The target is a HicB-like antitoxin of toxin-antitoxin system domain-containing protein from the Parcubacteria group.

Target sequence: MAIQKHTKTNVLNLTLTVQVFKEGKYFVSYNPELKVASCGKNIDEAKEKLKEAISGFLKSAKAMNTLDEIMEEAGFSYKKHQWFTPDLLVMDRLSLAF

Starting minibinder sequence: MKTVMEAVFDALEEVLEENGVDKDSKEGKKLSFAAAMYLRGDLPEKKYYASEEEVEKAYNFLKEAYEEIKQ

Predicted structure:
Amino acid sequence: MAIQKHTKTNVLNLTLTVQVFKEGKYFVSYNPELKVASCGKNIDEAKEKLKEAISGFLKSAKAMNTLDEIMEEAGFSYKKHQWFTPDLLVMDRLSLAF
Amino acid sequence: MKTVMEAVFDALEEVLEENGVDKDSKEGKKLSFAAAMYLRGDLPEKKYYASEEEVEKAYNFLKEAYEEIKQ
């Protein structure tokens, strides 16, 4: 069996950004790196559903042999047969009087 | 007026309710995943507000996805 480049990695231990917004009756969870969204009736549920959606997305991408392209486009780095999340240095909000 | 995300998540709830599917069941989780992928796919830019056409398109997509899941 040929060795598949990058698609044979073990379970990934990724640190991913989670943003949660209130939209109508939903708490919407969003990961900006992979551009995946989900929702729940509260913040904890929304985060759990987002983890499920991302896991499914990455598993699908691996099965279709598009994982490497997707991870590189999202800014992840590949080293020693593992994907590393992009460095997030600051997440902040600015106040502007207008 | 609904945002694009609200339209898709409302459609998900409607299809689950119409078919008596628990959102945490195997079928419910598959449909939830289909909704997440729809938001990544052909709803480009995730427009802040959905048109009536986009609301209907989201519902029809999830209804069709459920028919495939239940087979």

All structures and binding effects described here are computed predictions rather than measurements.

## Design 1: M37->L/K46->E

The binder's M37, in its second helix, rests against target F57, while its loop residue K46 has no lasting contact with the target. The model's output for M37->L/K46->E is greatly impaired binding, and the starting sequence remains the running best.

The variant cannot be placed reliably on the target. Branched leucine may fit F57 less well than flexible methionine, or the charge reversal may be costly, but the two effects cannot be separated.

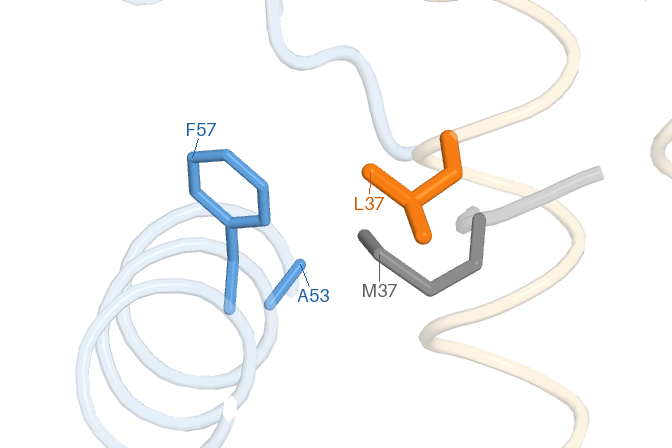
The binder's M37->L swap is shown with the old side chain in gray, the new one in orange, and target A53 and F57 in blue. The close-ups each come from a single predicted structure, whose polar contacts are dashed; some don't hold up in repeat predictions, and the text doesn't count them.

## Design 2: E13->Q/R40->L

Binder E13 forms salt bridges with target K25 and K41 and lies against Y26. Binder R40 hydrogen-bonds to the target's L34 backbone and touches K35 and F57. The predicted result of E13->Q/R40->L is much poorer binding, so neither swap is kept.

No dependable complex emerges. Glutamine lacks the charge for a salt bridge and leucine's side chain cannot donate a hydrogen bond, so two attachment points may weaken together.

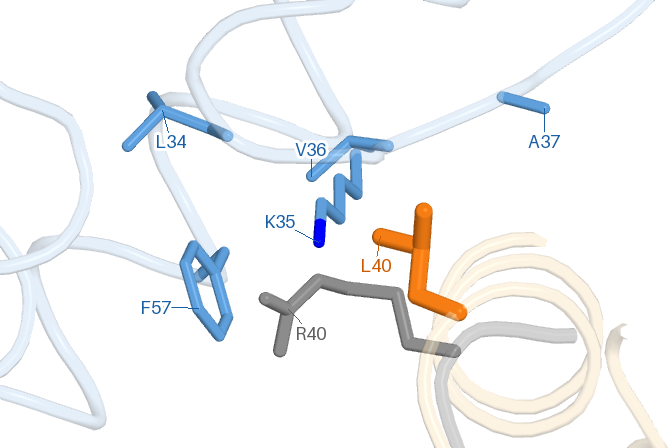
R40->L is overlaid on the earlier pose, with target L34, K35, V36, A37 and F57.

## Design 3: A36->N

In the binder's second helix, A36 only grazes target A37 and A53. With A36->N, the binder is expected to hold the target about as firmly as before, and the running best is unchanged.

The asparagine hydrogen-bonds to the target's A37 backbone and sits against A53. Its amide must shed water to do so, a cost that may cancel the gain.

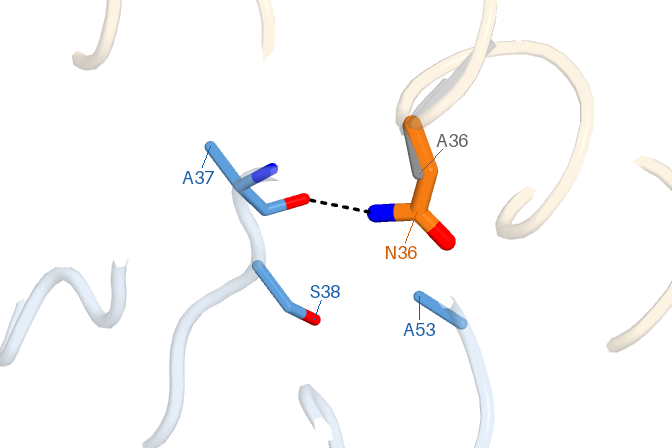
A36->N is shown with target A37, S38 and A53.

## Design 4: M5->R

M5, in the binder's first helix, lies against target E23, V28 and A37. After M5->R, the binder ends up binding better in the prediction, and this design becomes the running best.

Arginine gives up the A37 contact but keeps V28 and forms a salt bridge with E23. It probably suits this mixed patch because its hydrocarbon stem can cover the valine while its positive tip pairs with the glutamate.

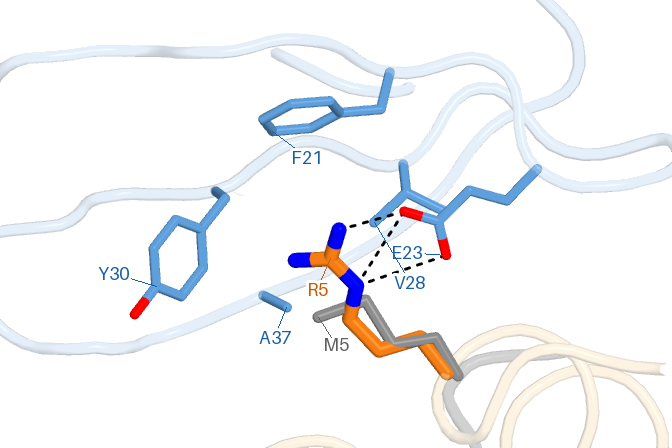
M5->R is shown with target F21, E23, V28, Y30 and A37.

## Design 5: M37->E

In the binder now carrying R5, M37 still leans on target F57. For M37->E, the model reports impaired binding, and methionine stays.

Glutamate finds no stable partner, although binder F9 gains a contact with target A37. A carboxylate is likely a poor substitute for a nonpolar side chain beside an aromatic ring.

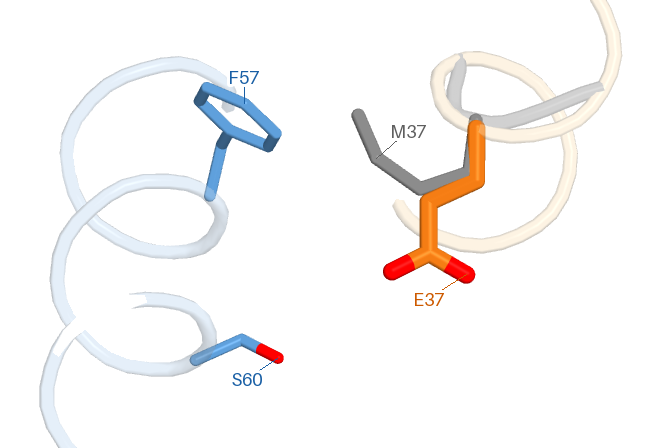
M37->E is shown with target F57 and S60.

## Design 6: K23->R

The binder's loop residue K23 makes a salt bridge with target E45. The computed verdict on K23->R is improved binding, so R23 joins R5 in the running best.

In place of that bridge, arginine hydrogen-bonds to target S38 and the C39 backbone, and lies along K49. Its broad guanidinium group can donate hydrogen bonds in several directions, which seems to outweigh the nearby positive charge of K49.

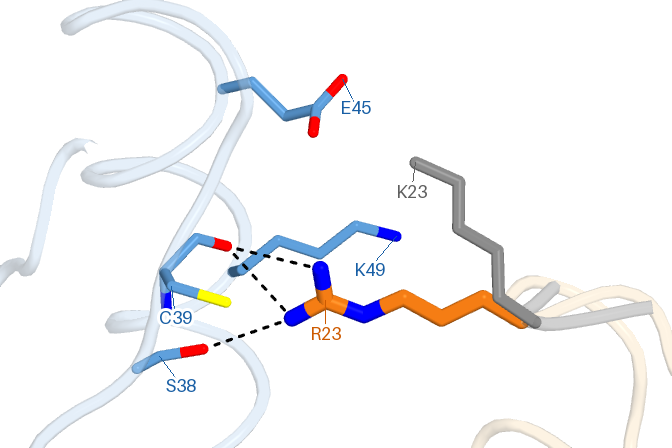
K23->R is shown with target S38, C39, E45 and K49.

## Design 7: D10->W/E13->W

Binder D10 and E13, on the first helix, both hydrogen-bond to target Y26, and E13 also pairs with target K25. With D10->W/E13->W, the binder is predicted to hold the target less firmly, and both swaps are dropped.

W13 rests on Y26, but W10 scarcely reaches it. The K25 salt bridge disappears, as do the hydrogen bonds to Y26, including one from the backbone of binder F9. Aromatic bulk apparently cannot replace this polar network.

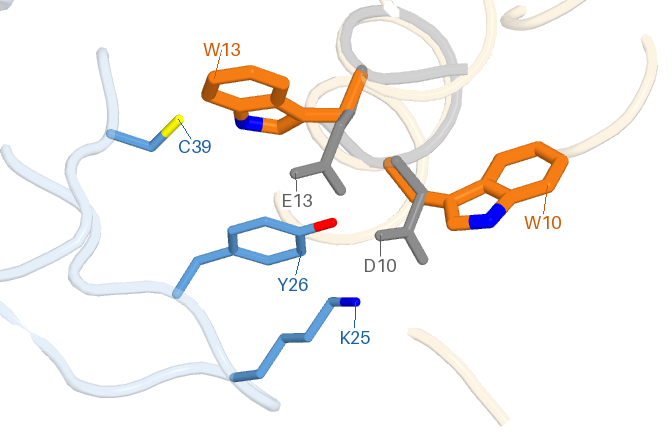
D10->W/E13->W is shown with target K25, Y26 and C39.

## Design 8: F33->Y/P44->A

F33, in the binder's second helix, covers G56 and F57 on a target helix, while binder loop residue P44 has no regular partner. As for F33->Y/P44->A, the modelled binder ends up binding better, and both swaps enter the running best.

Tyrosine keeps the ring contacts and adds a hydrogen bond to the G56 backbone, and A44 settles against target Y30. Binder G41 gains a backbone-to-backbone hydrogen bond with target K35, binder R40 shifts from target K35 to V36, and binder R23 pairs with target E45. Removing proline may let the loop fit more closely, though neither swap can claim the gain alone.

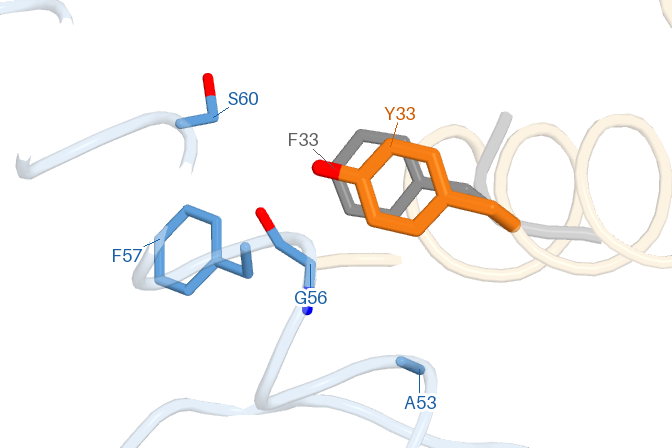
F33->Y is shown with target A53, G56, F57 and S60.

## Design 9: R5->W/G41->Y

Binder R5 pairs with target E23 and touches V28, and binder G41 bonds to the backbone of target K35. The model's output for R5->W/G41->Y is severely impaired binding, leaving the running best in place.

W5 spreads over target F21, E23, V28, Y30 and A37, and Y41 reaches target F57. The added contact probably fails to repay the lost salt bridge and backbone bond. Glycine may also permit a loop shape that tyrosine resists.

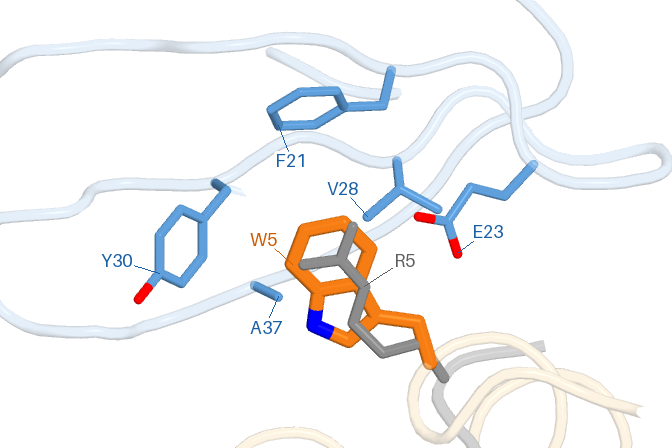
R5->W is shown with target F21, E23, V28, Y30 and A37.

## Design 10: F9->K/R23->Q

Binder F9 nestles among the target's strand residues Y26, V28, S38 and C39, while binder R23 engages target S38, C39, E45 and K49. The predicted result of F9->K/R23->Q is far poorer binding, and the pair is discarded.

The bound arrangement is too uncertain to describe. Lysine would bring a charge into a largely nonpolar site, and glutamine cannot keep arginine's salt bridge, so either could contribute.

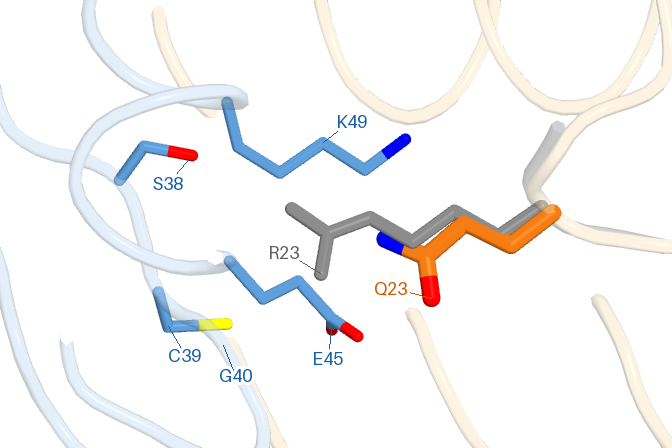
R23->Q is overlaid on the earlier pose, with target S38, C39, G40, E45 and K49.

## Design 11: E45->L

The binder's own E45, in a loop, lies against target K35 and forms a salt bridge with it. With E45->L, the binder is expected to hold the target far less firmly, so glutamate is retained.

Leucine makes no persistent contact. Because this swap comes alone, it suggests that the charge pair with K35 is an important tether for the loop.

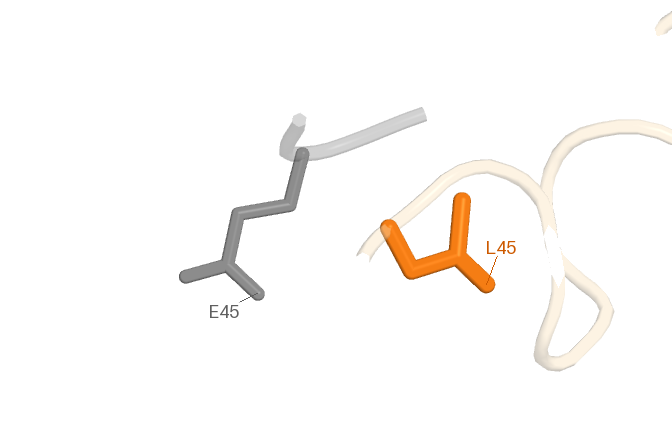
The binder's E45->L swap is shown with the old binder overlaid on the new pose.

## Design 12: Y33->F/A44->L

Binder Y33 covers target G56 and F57 and bonds to the G56 backbone, while binder A44 touches target Y30. After Y33->F/A44->L, the binder ends up binding much worse in the model, and the running best stands.

F33 keeps the ring contacts without the hydrogen bond. L44 loses Y30, and the binder's R40 and G41 lose their links to target V36 and K35, respectively. Leucine may be too bulky for the loop to seat, although its effect is not isolated.

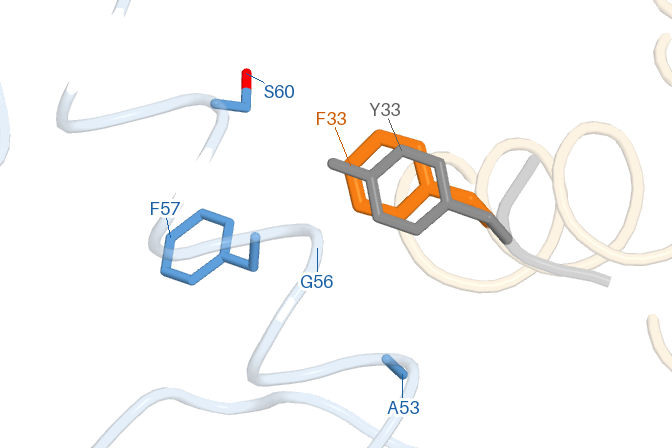
Y33->F is shown with target A53, G56, F57 and S60.

## Design 13: R23->W/K47->A

Binder R23 hydrogen-bonds to target S38 and C39 and pairs with target E45. Binder K47, in a loop, pairs with target E23. For R23->W/K47->A, the model reports impaired binding, and neither swap carries forward.

W23 merely rests on C39, and A47 has no consistent partner. The loss of polar interactions at either site, or both, plausibly accounts for the decline.

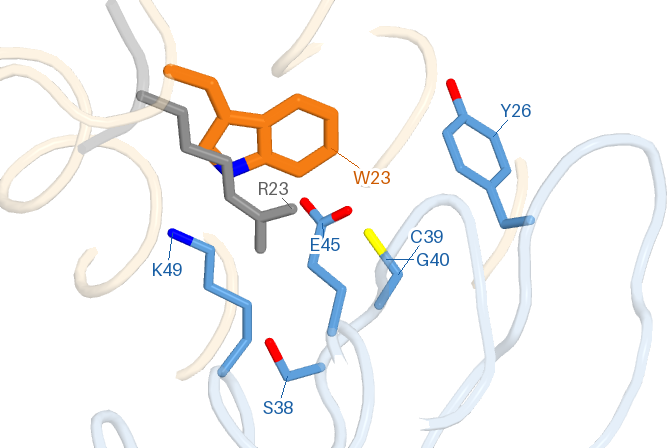
R23->W is shown with target Y26, S38, C39, G40, E45 and K49.

## Design 14: R40->K

The binder's loop residue R40 bonds to the target's L34 backbone and lies against V36 and F57. The computed verdict on R40->K is poorer binding, so arginine stays.

Lysine preserves the charge and all these interactions, although binder K47 no longer fits closely against target E23. The contacts do not clearly explain the result.

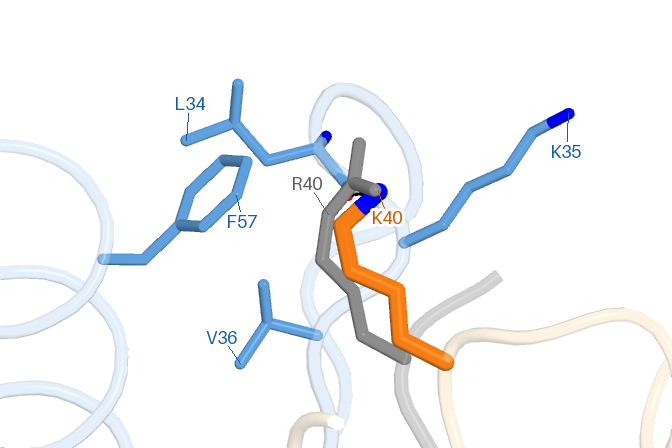
R40->K is shown with target L34, K35, V36 and F57.

## Design 15: F9->Y

The ring of binder F9 sits among target Y26, V28, S38 and C39, with a backbone hydrogen bond to Y26. With F9->Y, the binder is predicted to hold the target much less firmly, and phenylalanine is kept.

Tyrosine retains these contacts and adds a hydrogen bond to the S38 backbone, so the contacts alone do not account for the loss. Crowding or the cost of burying a hydroxyl may be responsible.

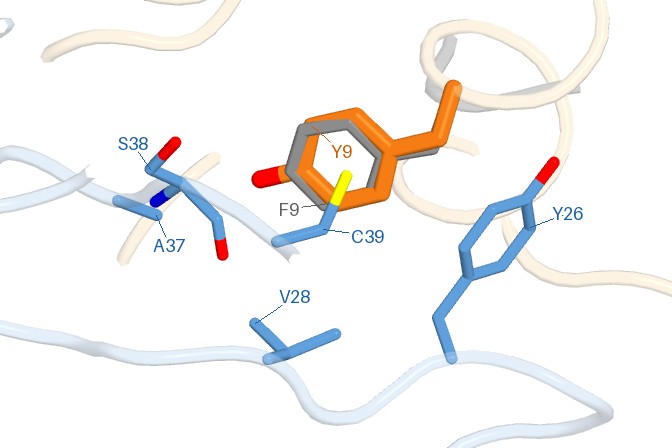
F9->Y is shown with target Y26, V28, A37, S38 and C39.

## Design 16: D10->W/Y33->L

Binder D10 hydrogen-bonds to target Y26, and binder Y33 engages target G56 and F57. As for D10->W/Y33->L, the modelled binder ends up binding worse, and the running best is unchanged.

W10 again only brushes Y26, and binder F9 again loses its backbone bond to that residue. L33 touches G56 but gives up F57 and the hydrogen bond. The resemblance to design 7 points toward D10->W as a cause, though neither design tests it alone.

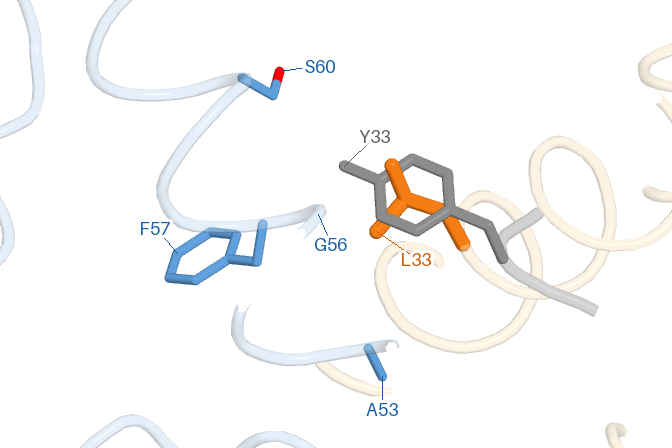
Y33->L is shown with target A53, G56, F57 and S60.

## Design 17: R5->T/A44->R

Binder R5 contacts target E23 and V28, and binder A44 sits against target Y30. The model's output for R5->T/A44->R is greatly impaired binding, and both swaps are set aside.

T5 keeps only V28. R44 makes its own salt bridge to E23 but leaves Y30, and binder G41 loses its backbone bond to target K35. As in design 12, a large residue at position 44 may unseat the loop, here compounded by the loss of R5.

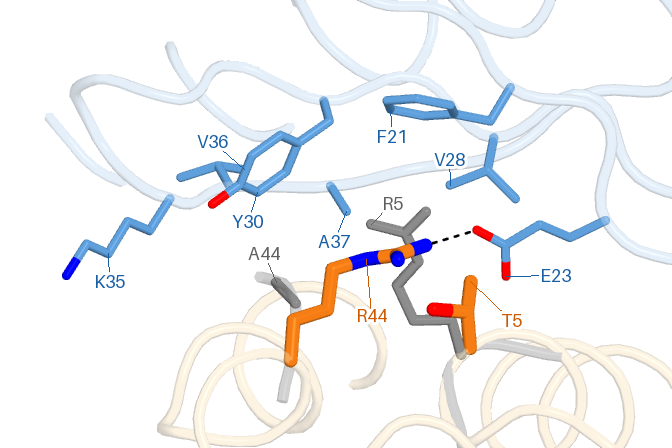
R5->T/A44->R is shown with target F21, E23, V28, Y30, K35, V36 and A37.

## Design 18: Y33->N

Binder Y33 lays its ring over target G56 and F57 and hydrogen-bonds to the G56 backbone. The predicted result of Y33->N is essentially unaffected binding, and the running best keeps tyrosine.

Asparagine only skims target E52, A53 and G56, but the binder's R23, K29 and A44 gain contacts with target C39, E52 and V36, respectively. These may compensate, or the tyrosine may contribute less than its contacts suggest.

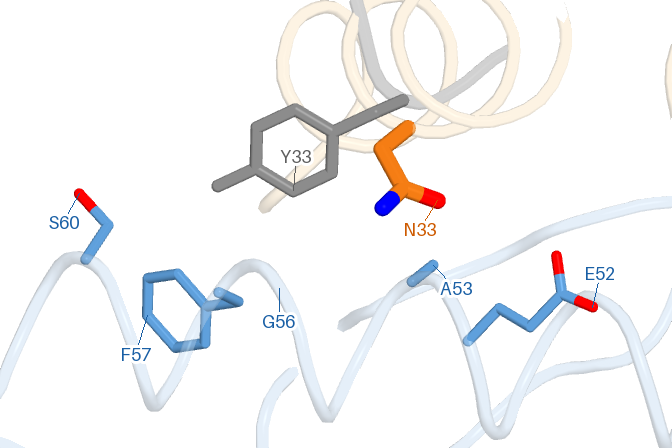
Y33->N is shown with target E52, A53, G56, F57 and S60.

## Design 19: M37->V

Binder M37 reaches from the second helix to target F57. With M37->V, the binder is expected to hold the target less firmly, and the swap is not kept.

Valine makes no lasting contact, and binder R23 loses its salt bridge to target E45. Together with the glutamate result, this suggests that position 37 needs length as well as nonpolar character.

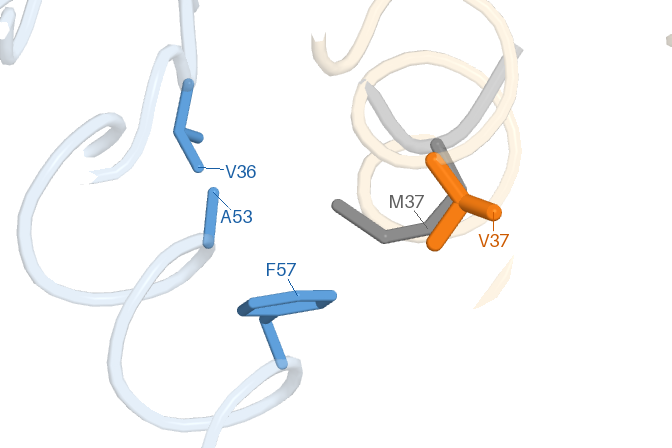
M37->V is shown with target V36, A53 and F57.

## What the target wants

The best design overall is design 8, which carries M5->R/K23->R/F33->Y/P44->A. It is predicted to bind far better than the starting binder, and its interface is modelled with confidence.

Final sequence: MKTVREAVFDALEEVLEENGVDRDSKEGKKLSYAAAMYLRGDLAEKKYYASEEEVEKAYNFLKEAYEEIKQ

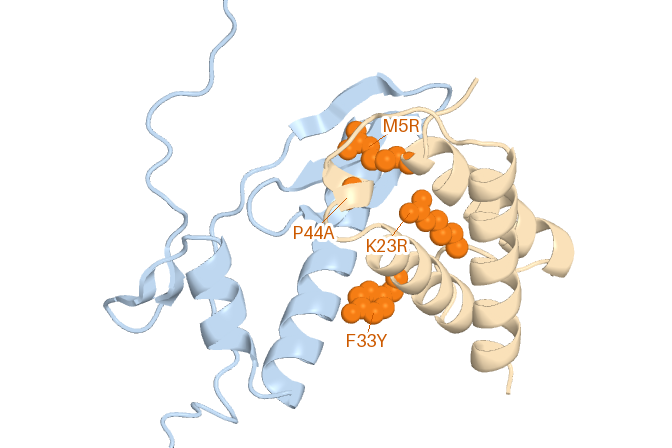
The final complex is shown with the target in pale blue, the binder in pale orange, and side chains that differ from the start as orange spheres.

On the binder's first helix, the predictions favor phenylalanine at position 9 against the target's strands, with polar residues around it. Arginine at position 5 suits target E23 and V28. The binder's D10 and E13 appear to suit target Y26 and K25, though that evidence comes from paired swaps. On the second helix, position 37 favors a long, nonpolar methionine against target F57, whereas position 33 accepts either tyrosine or asparagine.

In the binder's loops, the predictions favor arginine over lysine at positions 23 and 40, both of which bond to the target's backbone, and glutamate at position 45 opposite target K35. Paired swaps lend more tentative support to glycine at 41, a small residue at 44 against target Y30, and lysine at 47 beside target E23.

The changes to avoid, according to these predictions, are trading charged partners for hydrophobic bulk, adding a hydroxyl to binder F9, replacing binder M37 with a short or acidic residue, and probably enlarging positions 41 and 44. Predicted binding to this target depends more on matching the size and chemistry of each site than on adding contacts.